# Nanobody variants against a euryarchaeal ATP-binding protein

The target is an ATP-binding protein from Euryarchaeota, or possibly one domain of it.

Target sequence: MAELTVRADLSALEAIADFLAETLAGCGDELVFAIQLAVDEACSNIILYGYGGEPGSISIACTADEDAVHVTITDDGVAFDPLTAPPPPLDVPVEERPIGGLGVHFIRTVTDSVTYAREGEKNILSMEKKRPASG

The site is mostly helical, with a hydrophobic patch and several acidic side chains.

Starting nanobody: EVQLLESGGGEVQPGGSLRLSCAASGFTSSILLMSWYRQAPGKQREWVSTIVSDGRTYYAESVKGRFTISRDNAKNTLYLQMSSLRAEDTAVYYCAARTETGYSLDNLPYWGQGTLVTVKP

The two are predicted to dock like this:
């Protein structure tokens, strides 16, 4: 298991993406892309909606076995389940929506399982992506 | 009907450049992702790059720094600018698109028929 802790700030998204690429090296580039997209979207929502101007942190824990990749995102913000974020406005073309506004749709589309829990003062978002079967 | 039509493939020397295009038409729902995949003879199809409708881009490690994905939203056309081409880039390149309303179709992407890129050894 590998873990990265960053400040809850949009400037940290590149470091998170790099951490995932390094940790999941050898799991297949398309799988890494799917995880990066899901985590980027989830973290963007946490940063934008989970902190009311207070400093905070986000921790990303990542493990891979032969069958699946498991990612846990933990934040210390207000209780906020990114899976309950309102859907993006469908009357606006998706290419004109703001970055990070694709919400839970993307997370659910690119992962096989995603769940949320509030434990103490921490939000925990757990994701699983099955590794592709050979063809 | 929905159509993805790739063009721009051809023969090129090692170190050369090509620009692939994929014209999308007939879509009734918004396109969420557009991707390039490739398949070399005797190998499995592999993901190359994706552009998200909000402009984010992602690349396979083997093509980072050499390939650039882009999209012209007004023309609904996807591009792949390939440079520093190598023999291992020889493949049929496929355009793929995934729409916002594809849940009921098992989330399968729409696919083009492909365009051949040959990098001479």
């Amino acid at each position: 298991m590998a873990e990265l802790t960053v400040r809850a700030d949009l400037s940290a998204l590149e470091a998170i993406a790099d951490f995932l690429a390094e940790t999941l090296a050898g799991c297949g580039d398309e799988l890494v892309f799917a995880i990066q997209l899901a985590v980027d979207e989830a973290c963007s929502n946490i940063i934008l909606y989970g902190y009311g101007g207070e400093p905070g942190s986000i921790s990303i824990a990542c493990t891979a076995d032969e069958d699946a990749v498991h990612v846990t995102i933990t934040d210390d913000g207000v209780a906020f389940d990114p899976l309950t974020a309102p859907p993006p406005p469908l009357d606006v073309p998706v290419e004109e929506r703001p970055i990070g506004g694709l919400g839970v749709h993307f997370i659910r589309t690119v992962t096989d399982s995603v769940t949320y829990a509030r434990e103490g003062e921490k939000n925990i978002l757990s994701m699983e992506k099955k590794r592709p079967a050979s063809g | 009907e929905v159509q993805l039509l790739e063009s721009g493939g051809g023969e090129v020397q090692p170190g050369g450049s090509l620009r692939l295009s994929c014209a999308a038409s007939g879509f009734t729902s918004s396109i969420l992702l557009m991707s390039w995949y490739r398949q070399a003879p005797g190998k499995q199809r592999e993901w190359v790059s994706t552009i998200v409708s909000d402009g984010r881009t992602y690349y396979a490690e083997s093509v980072k720094g050499r390939f650039t994905i882009s999209r012209d939203n007004a023309k609904n056309t996807l591009y792949l600018q390939m440079s520093s081409l190598r023999a291992e880039d020889t493949a049929v390149y496929y355009c793929a698109a995934r729409t916002e309303t594809g849940y009921s179709l098992d989330n399968l992407p729409y696919w083009g028929q492909g365009t051949l890129v040959t990098v001479k050894p």

Target F33, L37, F106 and V110 supply the hydrophobic surface, and D29, E30, D40 and E41 supply negative charge. Numbering is sequential along each chain and follows no antibody scheme. All structures and outcomes here are computed, and none is measured. The starting nanobody is the first reference.

## Round 1: R to G at position 56

Binder R56, in CDR2, forms salt bridges with target D40 and E41. With glycine here, the binder is predicted to bind more weakly. No reliable pose emerges, plausibly because glycine cannot pair with either acid.

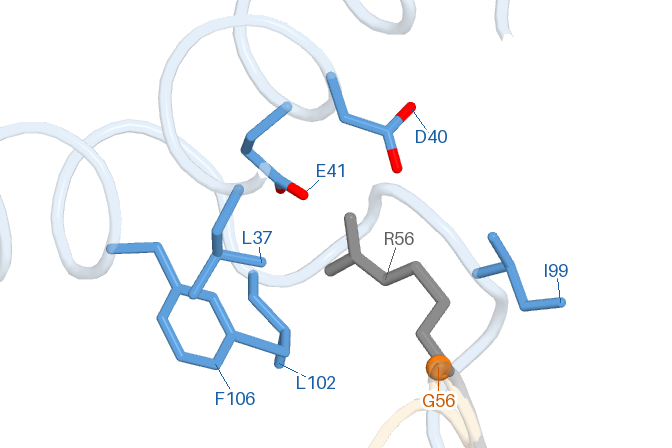
R (gray) to G (orange) at position 56, overlaid on the reference pose, with target residues including D40 and E41 in blue. The close-ups each come from a single predicted structure, whose polar contacts are dashed; the discussion ignores those that don't recur across predictions.

## Round 2: Y to E at position 58

Binder Y58, in CDR2, rests against target F33, Q36 and L37 and hydrogen-bonds to D40. Glutamate's computed effect on binding is unfavorable. The binder's placement becomes uncertain, probably because an acid replaces the ring beside target D40.

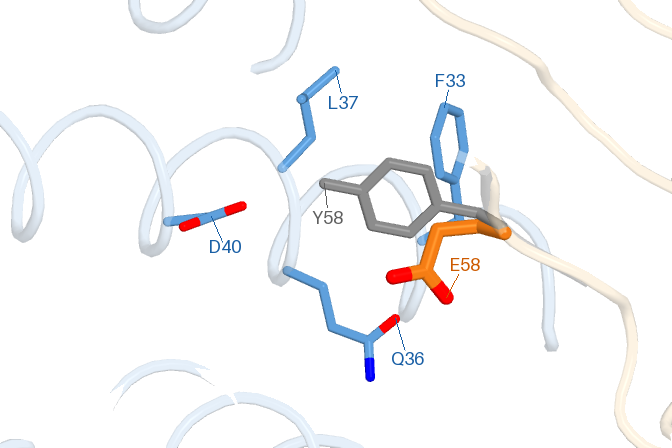
Y to E at position 58 on the reference pose, with target F33 and D40.

## Round 3: R to H at position 56

Histidine replaces the binder arginine that pairs with target D40 and E41. The edit decreases predicted affinity. No dependable pose results; histidine is shorter and mostly neutral, so it likely cannot keep those salt bridges.

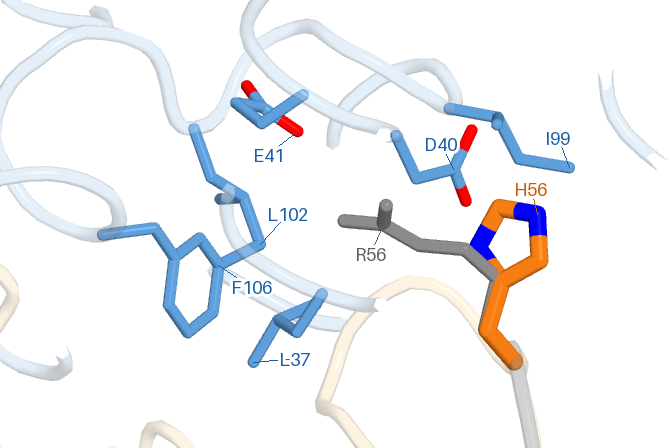
R to H at position 56 on the reference pose, with target D40 and E41.

## Round 4: R to L at position 98

Binder R98, in CDR3, only grazes target T109. With leucine, modelled engagement of the target intensifies greatly, and this variant becomes the reference. The leucine's own contact is just as marginal, but binder L105 now meets target F33, A34 and V110. Removing a long, charged side chain may let CDR3 settle onto the hydrophobic patch.

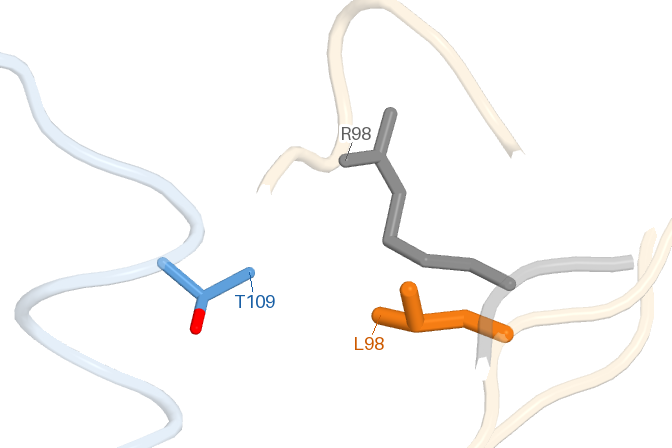
R to L at position 98, with target T109.

## Round 5: Y to K at position 103

Binder Y103, in CDR3, makes only glancing contact with target T109. Lysine is predicted to favor complex formation and is carried forward. It too hardly reaches the target, so the benefit looks indirect. Binder V52 gains contact with target L37, binder L98 meets target T109, and the binder G102 backbone hydrogen-bonds to target H105. Packing of binder R56 and E100 against target D40 and L90, respectively, is lost.

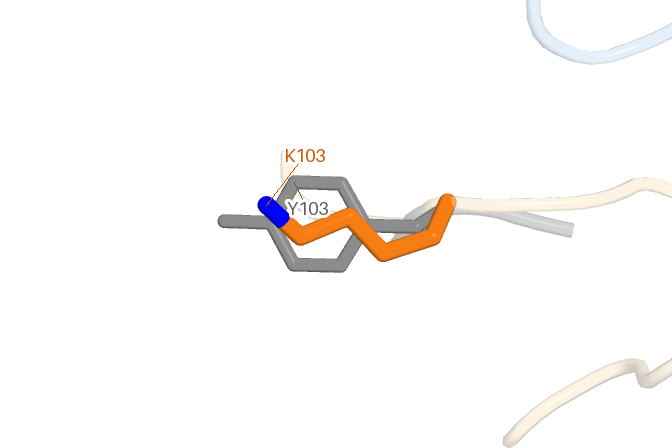
Y to K at position 103, with no target residue near enough to draw.

## Round 6: S to I at position 104

Binder S104, in CDR3, brushes target T109. With isoleucine, the binder is expected to bind much more weakly. The new side chain reaches target V110, but binder S30 and L32 leave target V94, and binder G102 loses its hydrogen bond to target H105. The added bulk may displace the loops.

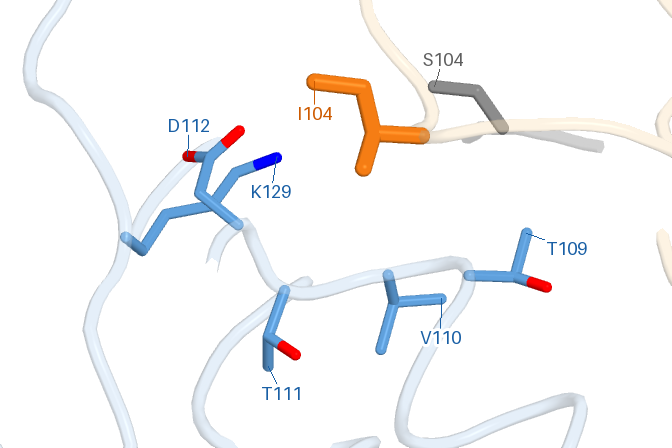
S to I at position 104, with target T109, V110 and D112.

## Round 7: V to E at position 52

Binder V52, in CDR2, sits against target L37 and F106. Glutamate's predicted effect on binding is strongly unfavorable. The complex has no well-defined arrangement, probably reflecting the cost of burying a charge against hydrophobic side chains.

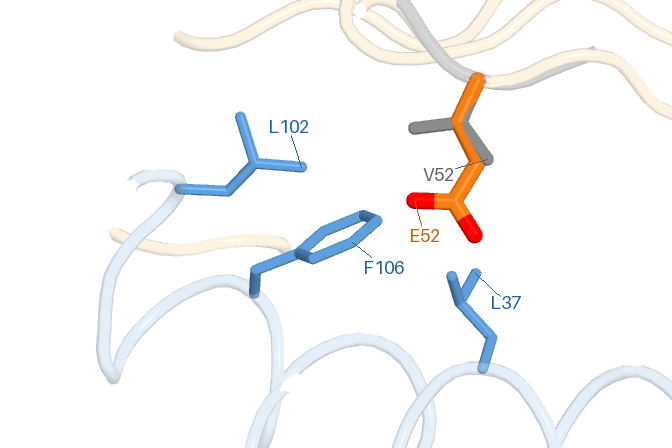
V to E at position 52 on the reference pose, with target L37, L102 and F106.

## Round 8: Y to D at position 58

Binder Y58 here contacts target F33 and L37 and hydrogen-bonds to D40. Aspartate sharply decreases computed affinity. As with glutamate, the pose is uncertain, and lost ring packing plus repulsion from target D40 is the likely cause.

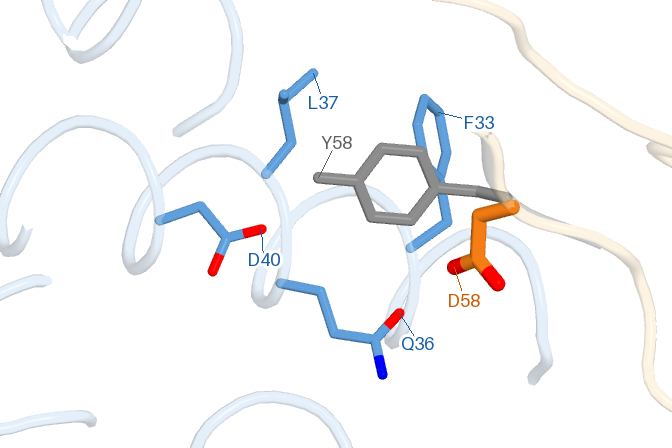
Y to D at position 58 on the reference pose, with target F33, L37 and D40.

## Round 9: R to Y at position 56

In this reference, binder R56 pairs with target E41 and leans on target I99. With tyrosine, modelled engagement wanes markedly. No trustworthy pose appears, suggesting that a large neutral ring cannot replace the ion pair.

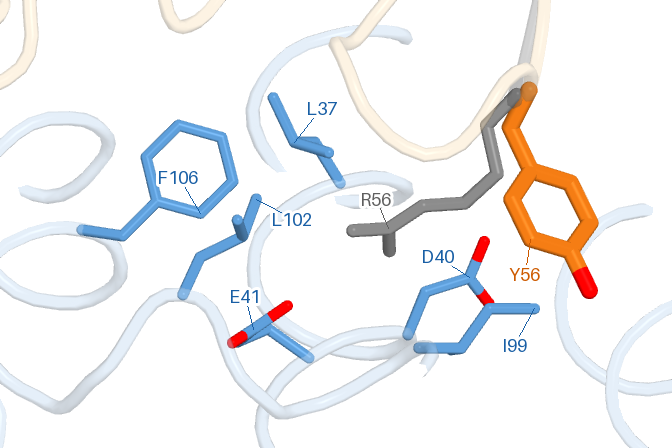
R to Y at position 56 on the reference pose, with target E41 and I99.

## Round 10: L to F at position 105

Binder L105, in CDR3, nestles against target F33, A34 and V110 and shares a backbone-to-backbone hydrogen bond with T109. Phenylalanine is predicted to disfavor complex formation. It keeps that bond and contacts target E30, F33, T109 and V110, but no longer A34. Binder S53 and Y58 lose target V94 and L37, respectively, so the larger ring may tilt the binder.

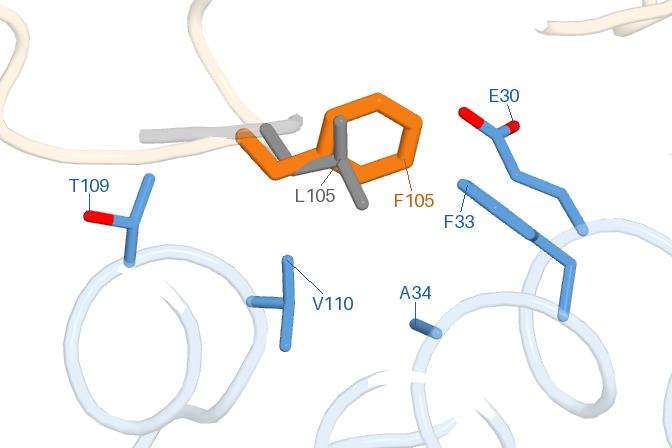
L to F at position 105, with target E30, F33, A34, T109 and V110.

## Round 11: R to S at position 56

Serine replaces the binder arginine that meets target E41 and I99. Predicted binding is far weaker. The binder cannot be placed reliably, and serine presumably lacks both the reach and the charge needed here.

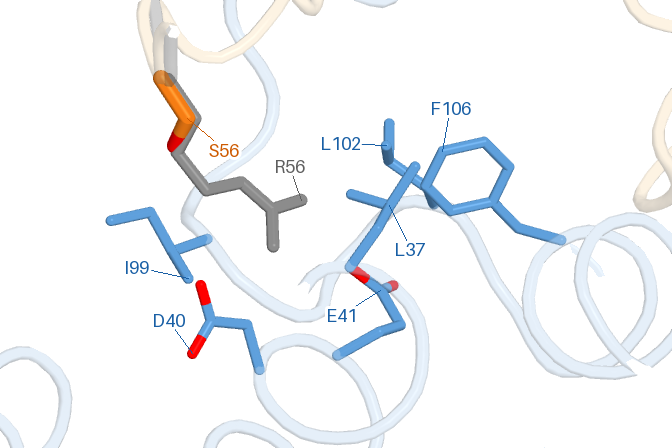
R to S at position 56 on the reference pose, with target D40, E41 and I99.

## Round 12: G to T at position 102

Binder G102, in CDR3, hydrogen-bonds through its backbone to target H105. Threonine's computed effect on binding is favorable, and the variant becomes the reference. The bond persists, while target H105 gains packing from binder L32 and a backbone hydrogen bond from binder T99. Binder V52 and Y58 lose target L37, and binder L105 loses target A34. Threonine is less flexible than glycine and may steady the loop.

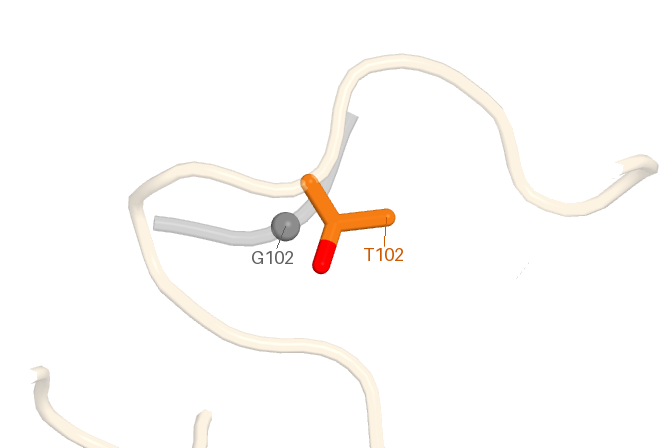
G to T at position 102, with no target residue near enough to draw.

## Round 13: K to T at position 103

Binder K103 only skims target R108 and T109. Threonine leaves predicted affinity about the same, so the reference keeps lysine. Its contact is equally faint, suggesting that the positive charge contributes little.

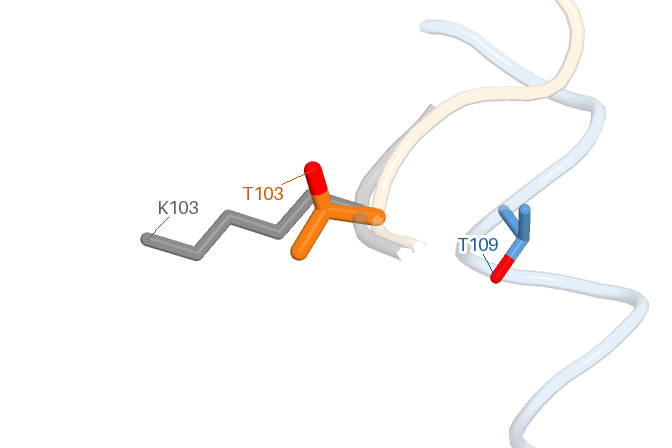
K to T at position 103, with target T109.

## Round 14: R to I at position 56

Binder R56 pairs with both target D40 and E41 in the current reference. With isoleucine, modelled engagement falls steeply. No convincing pose forms, probably because a hydrocarbon side chain leaves both acids without a partner.

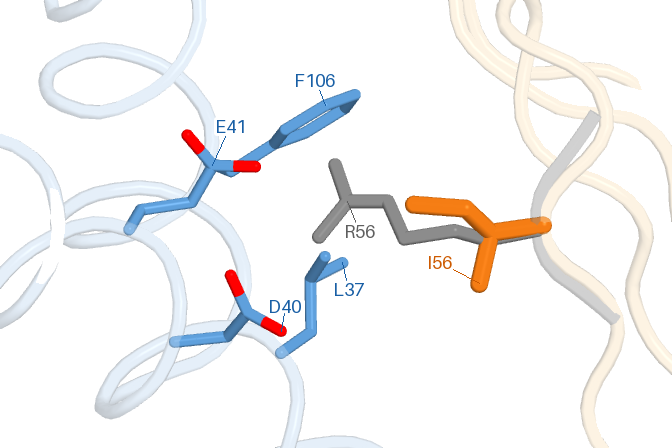
R to I at position 56 on the reference pose, with target D40 and E41.

## Round 15: K to E at position 103

Glutamate reverses the charge of binder K103, which scarcely meets target R108 and T109. Predicted complex formation is essentially unaffected, and the reference stands. The contacts remain marginal. Since lysine, threonine and glutamate fare alike, the gain in round 5 may come from removing tyrosine.

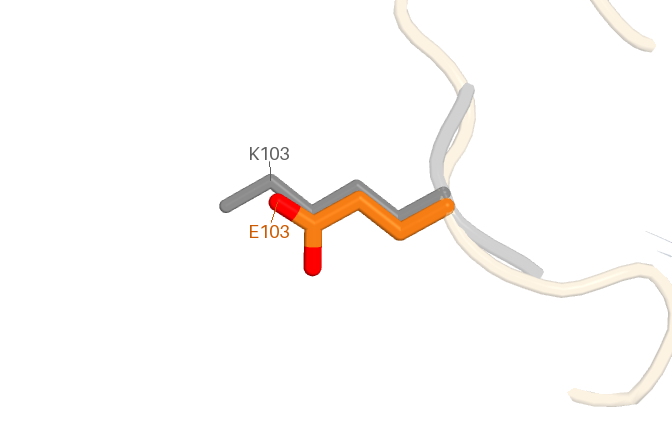
K to E at position 103, with no target residue near enough to draw.

## Round 16: R to K at position 56

Lysine, also positive, replaces the binder arginine bridging target D40 and E41. The binder is predicted to bind much more weakly. Lysine holds no consistent target contact, the pose shifts, and binder E61 loses its packing against target D29. Charge alone seems insufficient; arginine's longer reach and broad guanidinium group probably matter too.

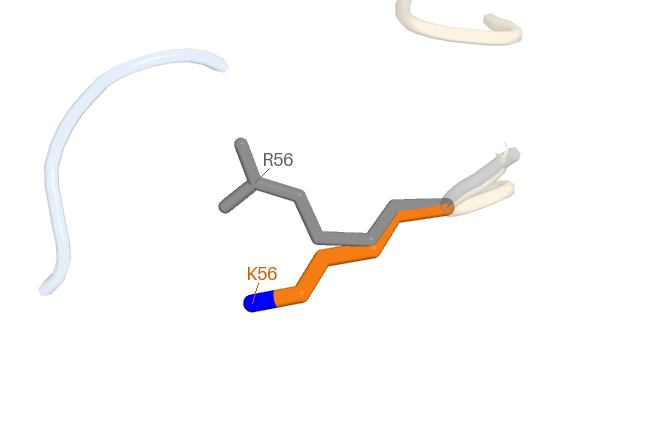
R to K at position 56, with the reference binder overlaid on the new pose and no target residue near enough to draw.

## The resulting design

The best design carries R to L at position 98, Y to K at position 103 and G to T at position 102, all in CDR3. Its predicted binding is far better than that of the start, and its interface is modelled with confidence.

Final sequence: EVQLLESGGGEVQPGGSLRLSCAASGFTSSILLMSWYRQAPGKQREWVSTIVSDGRTYYAESVKGRFTISRDNAKNTLYLQMSSLRAEDTAVYYCAALTETTKSLDNLPYWGQGTLVTVKP

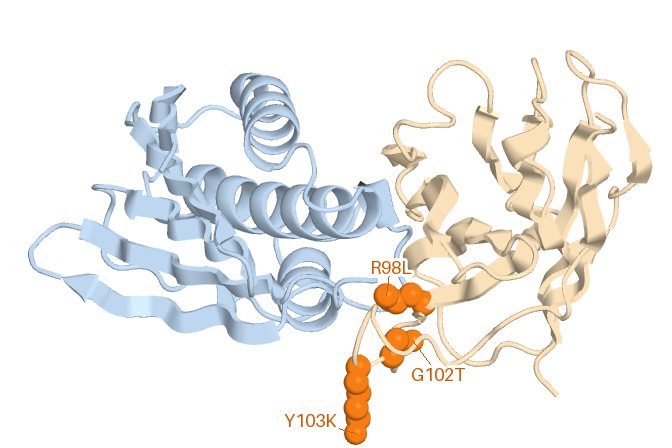
The final complex, with the target pale blue, the binder pale orange and side chains that differ from the start as orange spheres.

## What this target wants from a binder

In CDR2, the predictions favor arginine at position 56, facing target D40 and E41. Every replacement tried does worse, even lysine. They also favor hydrophobic valine at 52 against target F106 and aromatic tyrosine at 58 against target F33. Binder framework residues Y37 and W47 contact target E30, though no edit tests them.

In CDR3, they favor leucine at 105 against target F33 and V110, leucine over arginine at 98, and threonine over glycine at 102, whose backbone bonds to target H105. Binder position 103 accepts lysine, threonine or glutamate about equally.

The predictions argue against acids at binder positions 52 and 58, and against the bulkier CDR3 alternatives: tyrosine at 103, isoleucine at 104 and phenylalanine at 105.